# Side-chain swaps in a minibinder against NADH oxidoreductase hcr

The target was the bacterial NADH oxidoreductase hcr.

Target sequence: MSSPTLTFNKAPIVLLRGEPLLLYTTEHRTLLAALEARKVSIFSECRSGFCGACKTRVRSGAVTYLTTPLAELQADECLPCCCVPTEDLDLDLSSEGADMPLLRVKHLA

Starting binder sequence: SRERRLRQLALMFGGPESSYEAAQLALNMVNEGFSVEEVAREAVKQLSEKELRRLIKDLREYIEEERPSPEIASALREFINKIKELA

A model of the two together, with the target as the first chain:
């Protein structure tokens, strides 16, 4: 299996609450795969963006989706199971991840 | 700050899962304008001896297996050499 070609262009850094975790490379197809490789567990069921179980709050940065997400997303949310970062991405996760989905009511008062 | 960014990059060298990831991270620091010596000094400061040995091994494996361009290989070898010199 061939490795991706190195580049002098900056690859996105993924951070957890401001602490750098990993450099996103195409060795992992999705953000979720990259996080799992670093032992960051996110609750997930379908792993395809259908159910929204992997929904994760984004503190800063942007992603692009490999498939159109079917789950409802707020502006500050992403689905790691079907997206990749397009710039440095800071997620509201601990180093262990999240053991509960963000699938509660859309807004809490 | 430039100092915070240097620390962030150096700490990330403890985490790569593959030789490709380690090599790409090293090249990110060149792209950001840090010298190899600066990052090597910080890496030796922040990382354990085990993590440094893993990093060196991964970078050497990448150079040998993937055969990157001479410019990239030279940068990676310089980084390896500085870590070994300072550790």

All structures and binding outcomes were predicted by computation, and none was measured experimentally.

## Trial 1

The swap Y20M was made in helix 2 of the starting binder, where the tyrosine rested against target L6, T25 and E27. The variant scored below the start, which remained the baseline. It could not be placed reliably on the target, so its contacts were unknown. A flexible methionine may have covered this patch less well than a broad aromatic ring.

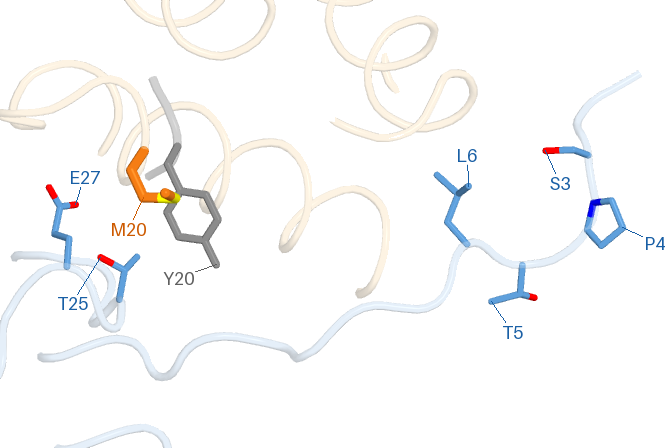
Y20M near target L6, T25 and E27, with the old side chain in gray, the new one in orange and target residues in blue. Here and below, any dashes link polar atoms that lie close in one sampled model; the text goes by what most predictions agree on, which may be fewer bonds.

## Trial 2

S18R, L27W and E66N were tried together. In the binder, loop residue S18 hydrogen-bonded to target E27, L27 in helix 2 lay against target F8, and E66 in helix 4 had no consistent partner. Predicted affinity was lower, and no dependable complex emerged. A lost serine hydrogen bond or crowding at target F8 could have contributed, but the effects were not separable.

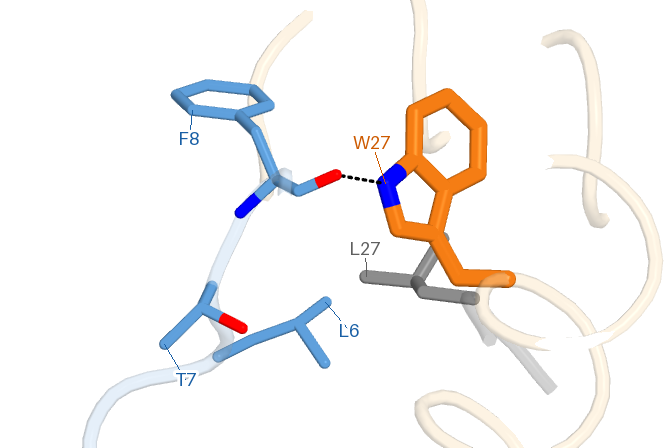
Binder swap L27W with target L6, T7 and F8.

## Trial 3

R5L replaced a helix 1 arginine that only grazed target I13 and D88. The swap was predicted to diminish binding, and the variant's placement was uncertain. Attraction to the acidic target D88 may have been lost, although such faint contacts explained little.

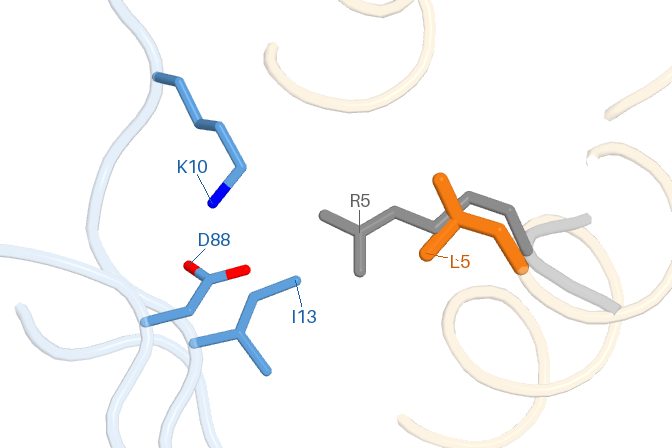
R5L, laid onto the earlier design's pose, near target K10, I13 and D88.

## Trial 4

P16Q altered the binder loop between helices 1 and 2, where the proline brushed target R38. It scored below the baseline and yielded no trustworthy binding geometry. Proline restricts the backbone, so its value may have lain in shaping the loop.

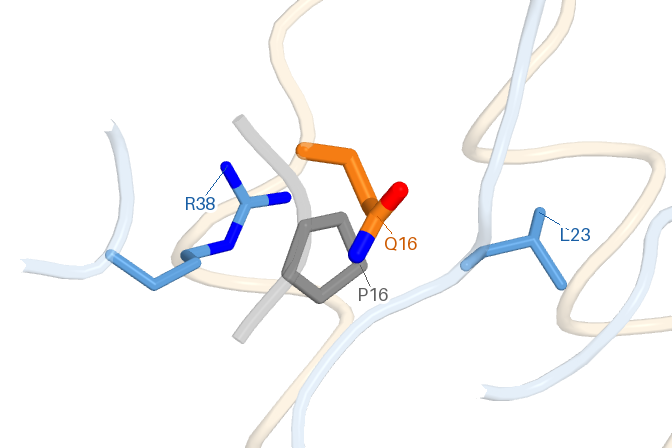
Binder swap P16Q beside target L23 and R38.

## Trial 5

This trial combined Q8S, Y20E and L86K. Binder Q8 in helix 1 leaned on target P20, Y20 covered target L6, T25 and E27, and L86 in helix 5 made no lasting contact. Predicted affinity fell, and the new contacts could not be assigned. Trading the ring for a negative charge near target E27 was a plausible cause, though that swap was not tested alone.

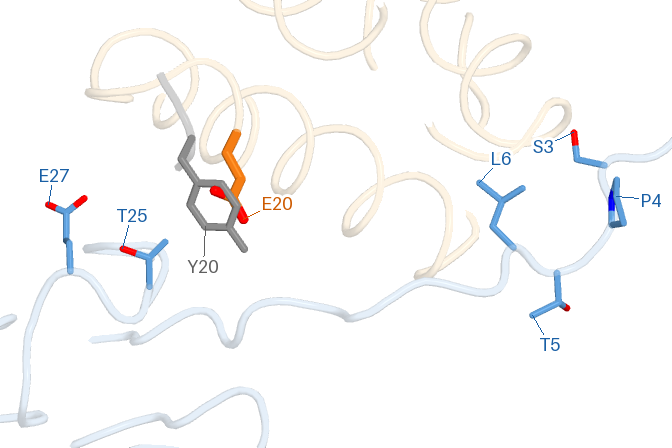
Binder swap Y20E with target L6, T25 and E27.

## Trial 6

E32F put an aromatic ring in place of a helix 2 glutamate that just reached target K10. The variant scored below the baseline, with no well-defined bound arrangement. An acid probably suited the nearby lysine better than an exposed phenylalanine did, but the contact evidence was thin.

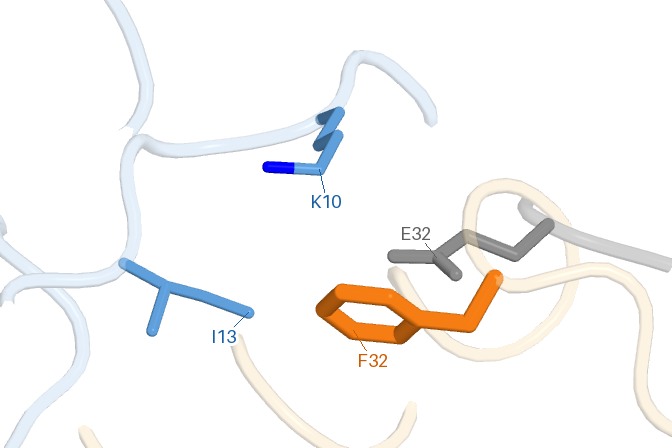
E32F, overlaid on the earlier design's pose, with target K10 and I13.

## Trial 7

N28I changed a helix 2 asparagine that touched target K10 and L23 and hydrogen-bonded to the backbone of target A11. Predicted affinity was far higher, and this variant became the baseline.

The isoleucine gave up the hydrogen bond but kept target K10 and L23 and added F8 and I13. Elsewhere, binder E21 now met target L23, binder Q24 met target K10, and binder E17 came near the like-charged target E27. A branched hydrocarbon probably fitted the largely nonpolar patch better than an amide, which is costly to remove from water.

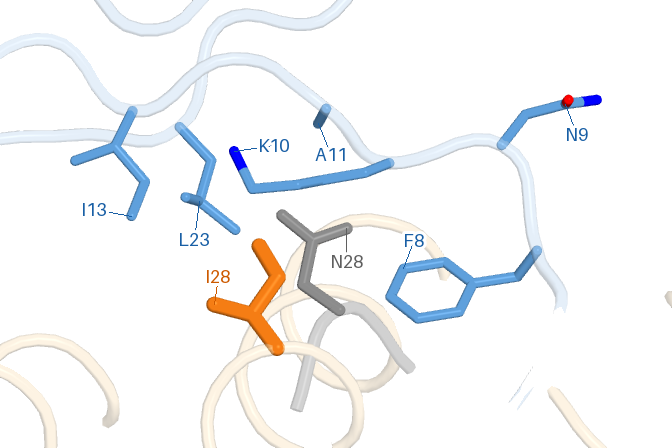
Binder swap N28I among target F8, K10, A11, I13 and L23.

## Trial 8

L9W, G15E and N31A were added to the N28I baseline. Binder L9 in helix 1 sat against target P20, and the backbone of loop residue G15 hydrogen-bonded to target R38. Binder N31 in helix 2 touched target T5 and L6 and hydrogen-bonded to the L6 backbone. The combination scored far below the baseline.

Binder W9 reached target I13 as well as P20, and E15 retained the backbone bond. Binder A31 touched target F8 but lost the asparagine's contacts. That loss, the bulk of tryptophan or reduced loop flexibility could each have mattered.

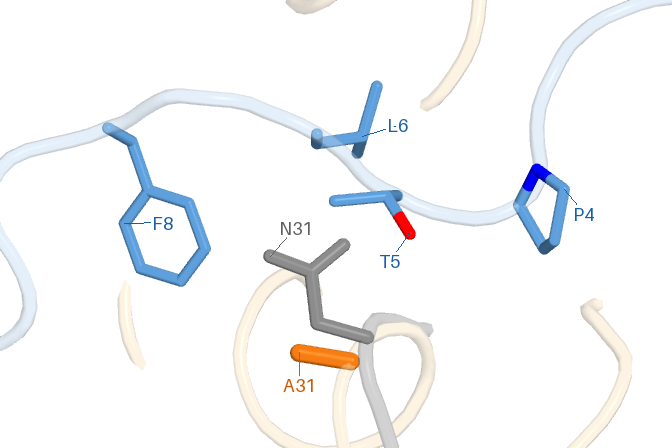
Binder swap N31A with target P4, T5, L6 and F8.

## Trial 9

L9F was a single swap of the helix 1 leucine beside target P20. It was predicted to diminish binding sharply. Like tryptophan, phenylalanine contacted both target I13 and P20, so lost packing did not explain the result. An aromatic ring may simply have been too bulky or rigid to sit comfortably here.

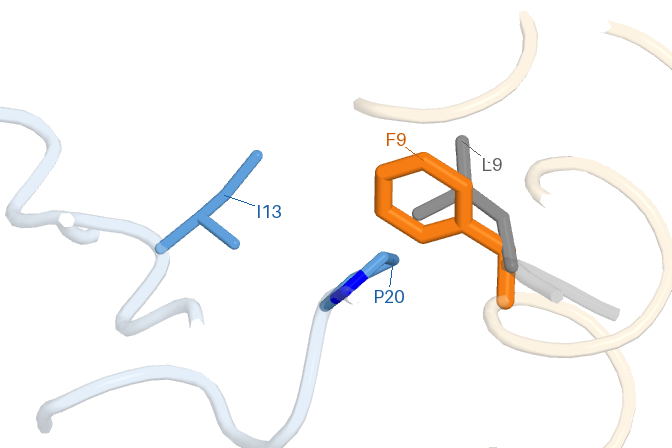
Binder swap L9F next to target I13 and P20.

## Trial 10

L25R, E32I and E71D were made together. In binder helix 2, L25 rested on target L23 and E32 skimmed target I13, while E71 in helix 5 lightly touched target L6. Predicted affinity was much lower, and the bound position was unresolved. Forcing a charged arginine against the nonpolar target L23 seemed a likely problem, although the other swaps could have shared the blame.

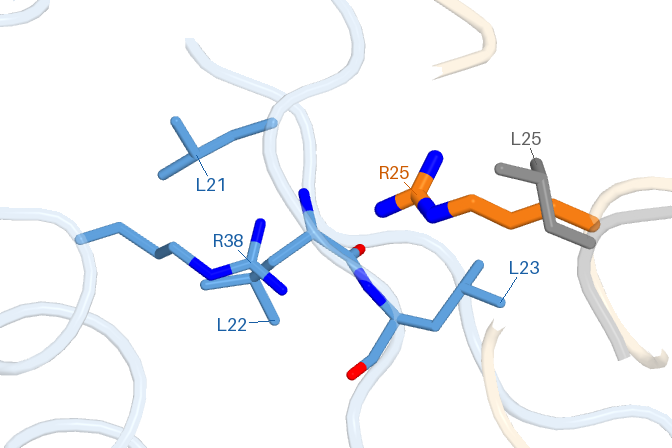
L25R, laid onto the earlier design's pose, near target L21, L22, L23 and R38.

## Trial 11

L27W was tried by itself, enlarging the helix 2 leucine that lay against target F8. It scored far below the baseline and gave no reliable view of the new contacts. Since both side chains are hydrophobic, size or shape was the probable difficulty, consistent with trial 2.

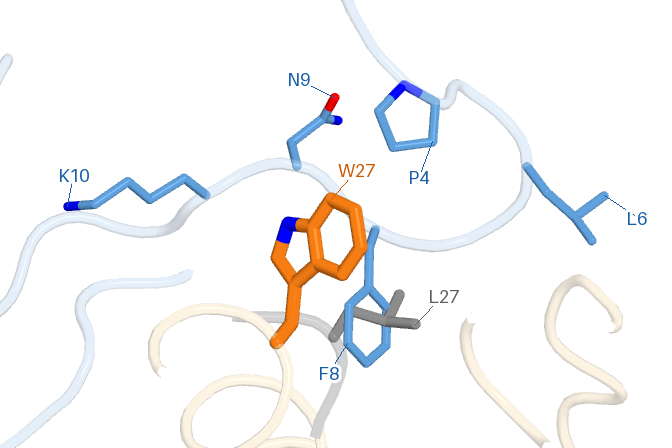
Binder swap L27W with target L6, F8, N9 and K10.

## Trial 12

M12A shortened a helix 1 methionine that stretched across target P20, L21, L22 and L23. Predicted affinity dropped steeply, and the binder had no clear placement. Alanine's methyl group presumably could not cover this hydrophobic strand as the long methionine had.

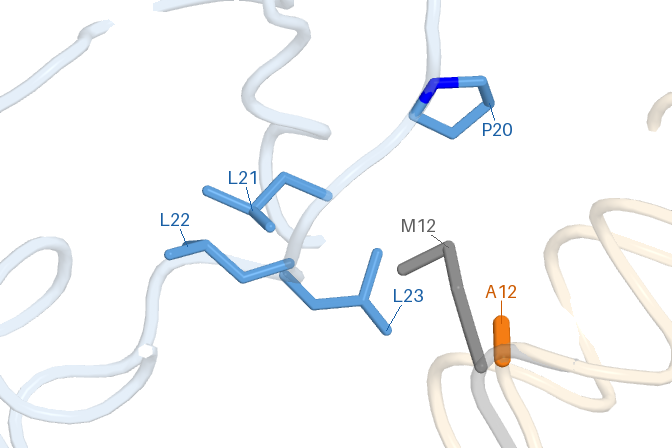
M12A, overlaid on the earlier design's pose, along target P20, L21, L22 and L23.

## Trial 13

E17R reversed the charge of a binder loop residue that lay near target E27 and hydrogen-bonded to target H28. The swap was predicted to boost binding and joined N28I in the baseline.

The arginine had no persistent target contact, suggesting that relief of repulsion between the glutamates outweighed the lost hydrogen bond. Wider shifts may also have contributed. Binder L11 picked up target P101 and L102, binder M12 exchanged target L21 for P101, and binder E21 lost both its packing with target L23 and its salt bridge to target R38.

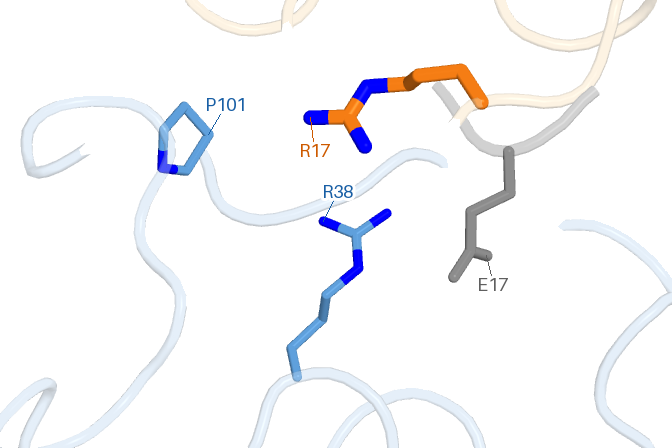
E17R, with the old binder laid onto the new pose, shown with target R38 and P101.

## Trial 14

The swaps were L11M, R17V and L25Y. Binder L11 in helix 1 touched target P101 and L102, and its backbone hydrogen-bonded to target R104. Binder R17 had no regular partner, and L25 now only grazed target L23. The variant scored far below the baseline, and its interface could not be read with confidence. Tyrosine might have crowded the target strand, but no single swap could be held responsible.

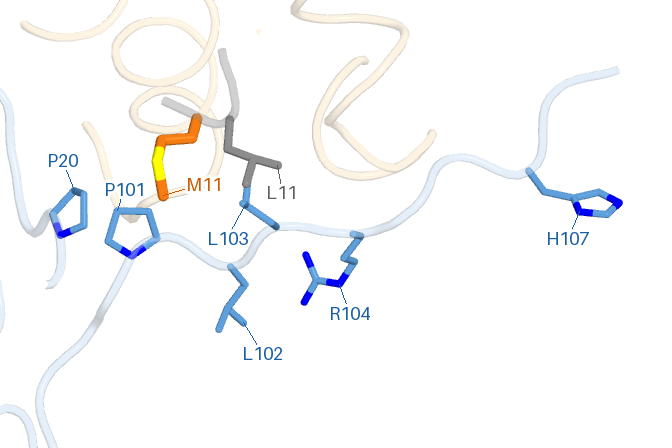
Binder swap L11M near target P20, P101, L102 and R104.

## Trial 15

Q8K replaced the helix 1 glutamine that hydrogen-bonded to target E19 and leaned on target P20. Predicted affinity was essentially unchanged, so the baseline kept glutamine. Lysine preserved the P20 contact and formed a salt bridge with target E19. One long side chain with a polar tip apparently substituted for another, perhaps because a salt bridge near water offers little net gain.

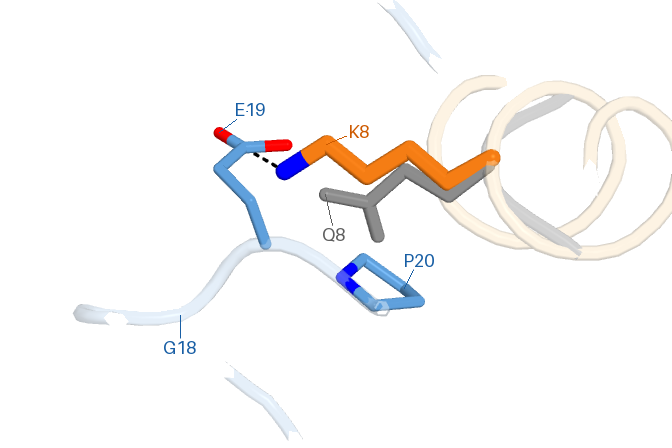
Binder swap Q8K with target G18, E19 and P20.

## Trial 16

Q8L changed the same glutamine, whose partners were still target E19 and P20. This variant scored far below the baseline and produced no convincing complex. Leucine's side chain cannot hydrogen-bond, and the comparison with lysine suggested that a polar tip was preferred beside the acidic target E19.

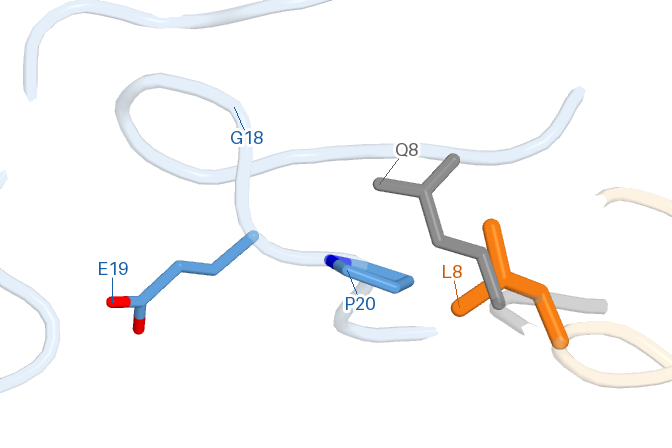
Binder swap Q8L with target G18, E19 and P20.

## Trial 17

L11R, Q24N and A75V were combined. Binder L11 contacted target P101, L102 and R104. Binder Q24 in helix 2 lay against target F8, K10 and A11 and hydrogen-bonded to the target backbone at N9 and A11. Binder A75 in helix 5 scarcely reached target L6. Predicted affinity was higher, and all three swaps entered the baseline.

Binder R11 held no stable contact, N24 kept the glutamine's interactions, and V75 settled against target L6. Binder M12 regained target L21 but lost L23 and P101, and binder Q8 lost its hydrogen bond to target E19. Target R38 recovered its salt bridge with binder E21 and gained a hydrogen bond to the binder P16 backbone. Fuller packing at target L6 and the links to R38 may have helped, but no swap was isolated.

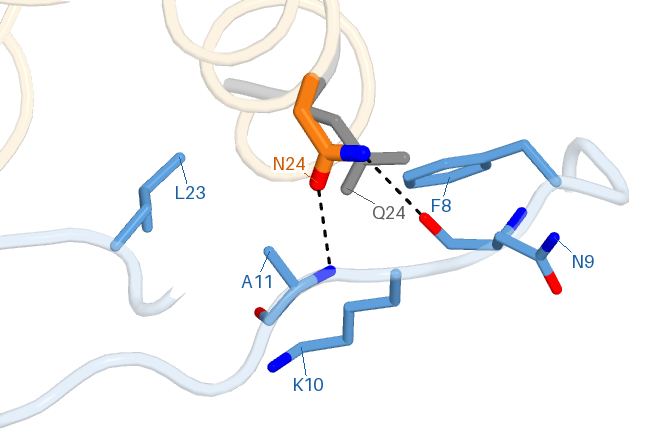
Binder swap Q24N with target F8, N9, K10, A11 and L23.

## The resulting design

The best design came from trial 17 and scored far above the start, with a confidently predicted interface. It carried L11R, E17R, Q24N, N28I and A75V.

Final binder sequence: SRERRLRQLARMFGGPRSSYEAANLALIMVNEGFSVEEVAREAVKQLSEKELRRLIKDLREYIEEERPSPEIASVLREFINKIKELA

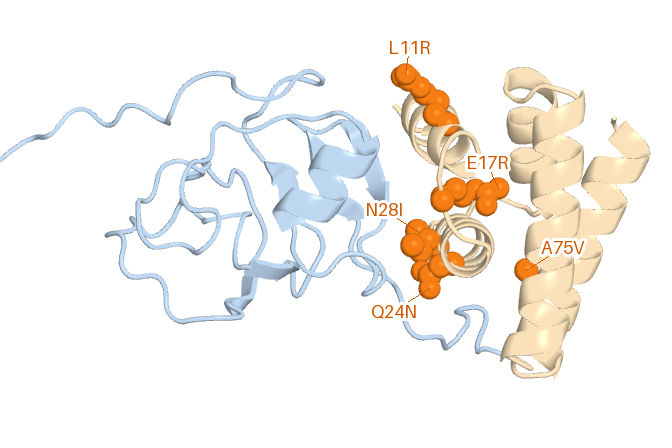
The whole final complex, with the target in pale blue, the binder in pale orange and side chains that differ from the start as orange spheres.

## What the predictions favored

The modelled interface relied on nonpolar side chains of moderate size. The clearest preference was for isoleucine over asparagine at binder position 28, facing target F8, K10, I13 and L23. Single swaps also favored binder L27 against target F8, binder L9 against target P20, and the long binder M12 along target P20 to L22. Binder V30, E71, I72 and V75 gathered around target L6.

Polar groups complemented this packing. Binder N24 and N31 offered amides to the target's loop backbone, binder S18 bonded to target E27, and binder E21 and the P16 backbone held target R38. The predictions favored glutamine or lysine at binder position 8 and arginine over glutamate at 17. In the starting design, they also favored keeping R5, P16, Y20 and E32.

The changes to avoid, by these predictions, were aromatic rings at binder positions 9 and 27, alanine at 12 and leucine at 8. Replacing binder L25 or N31 also looked risky, though those swaps were only tried in combination.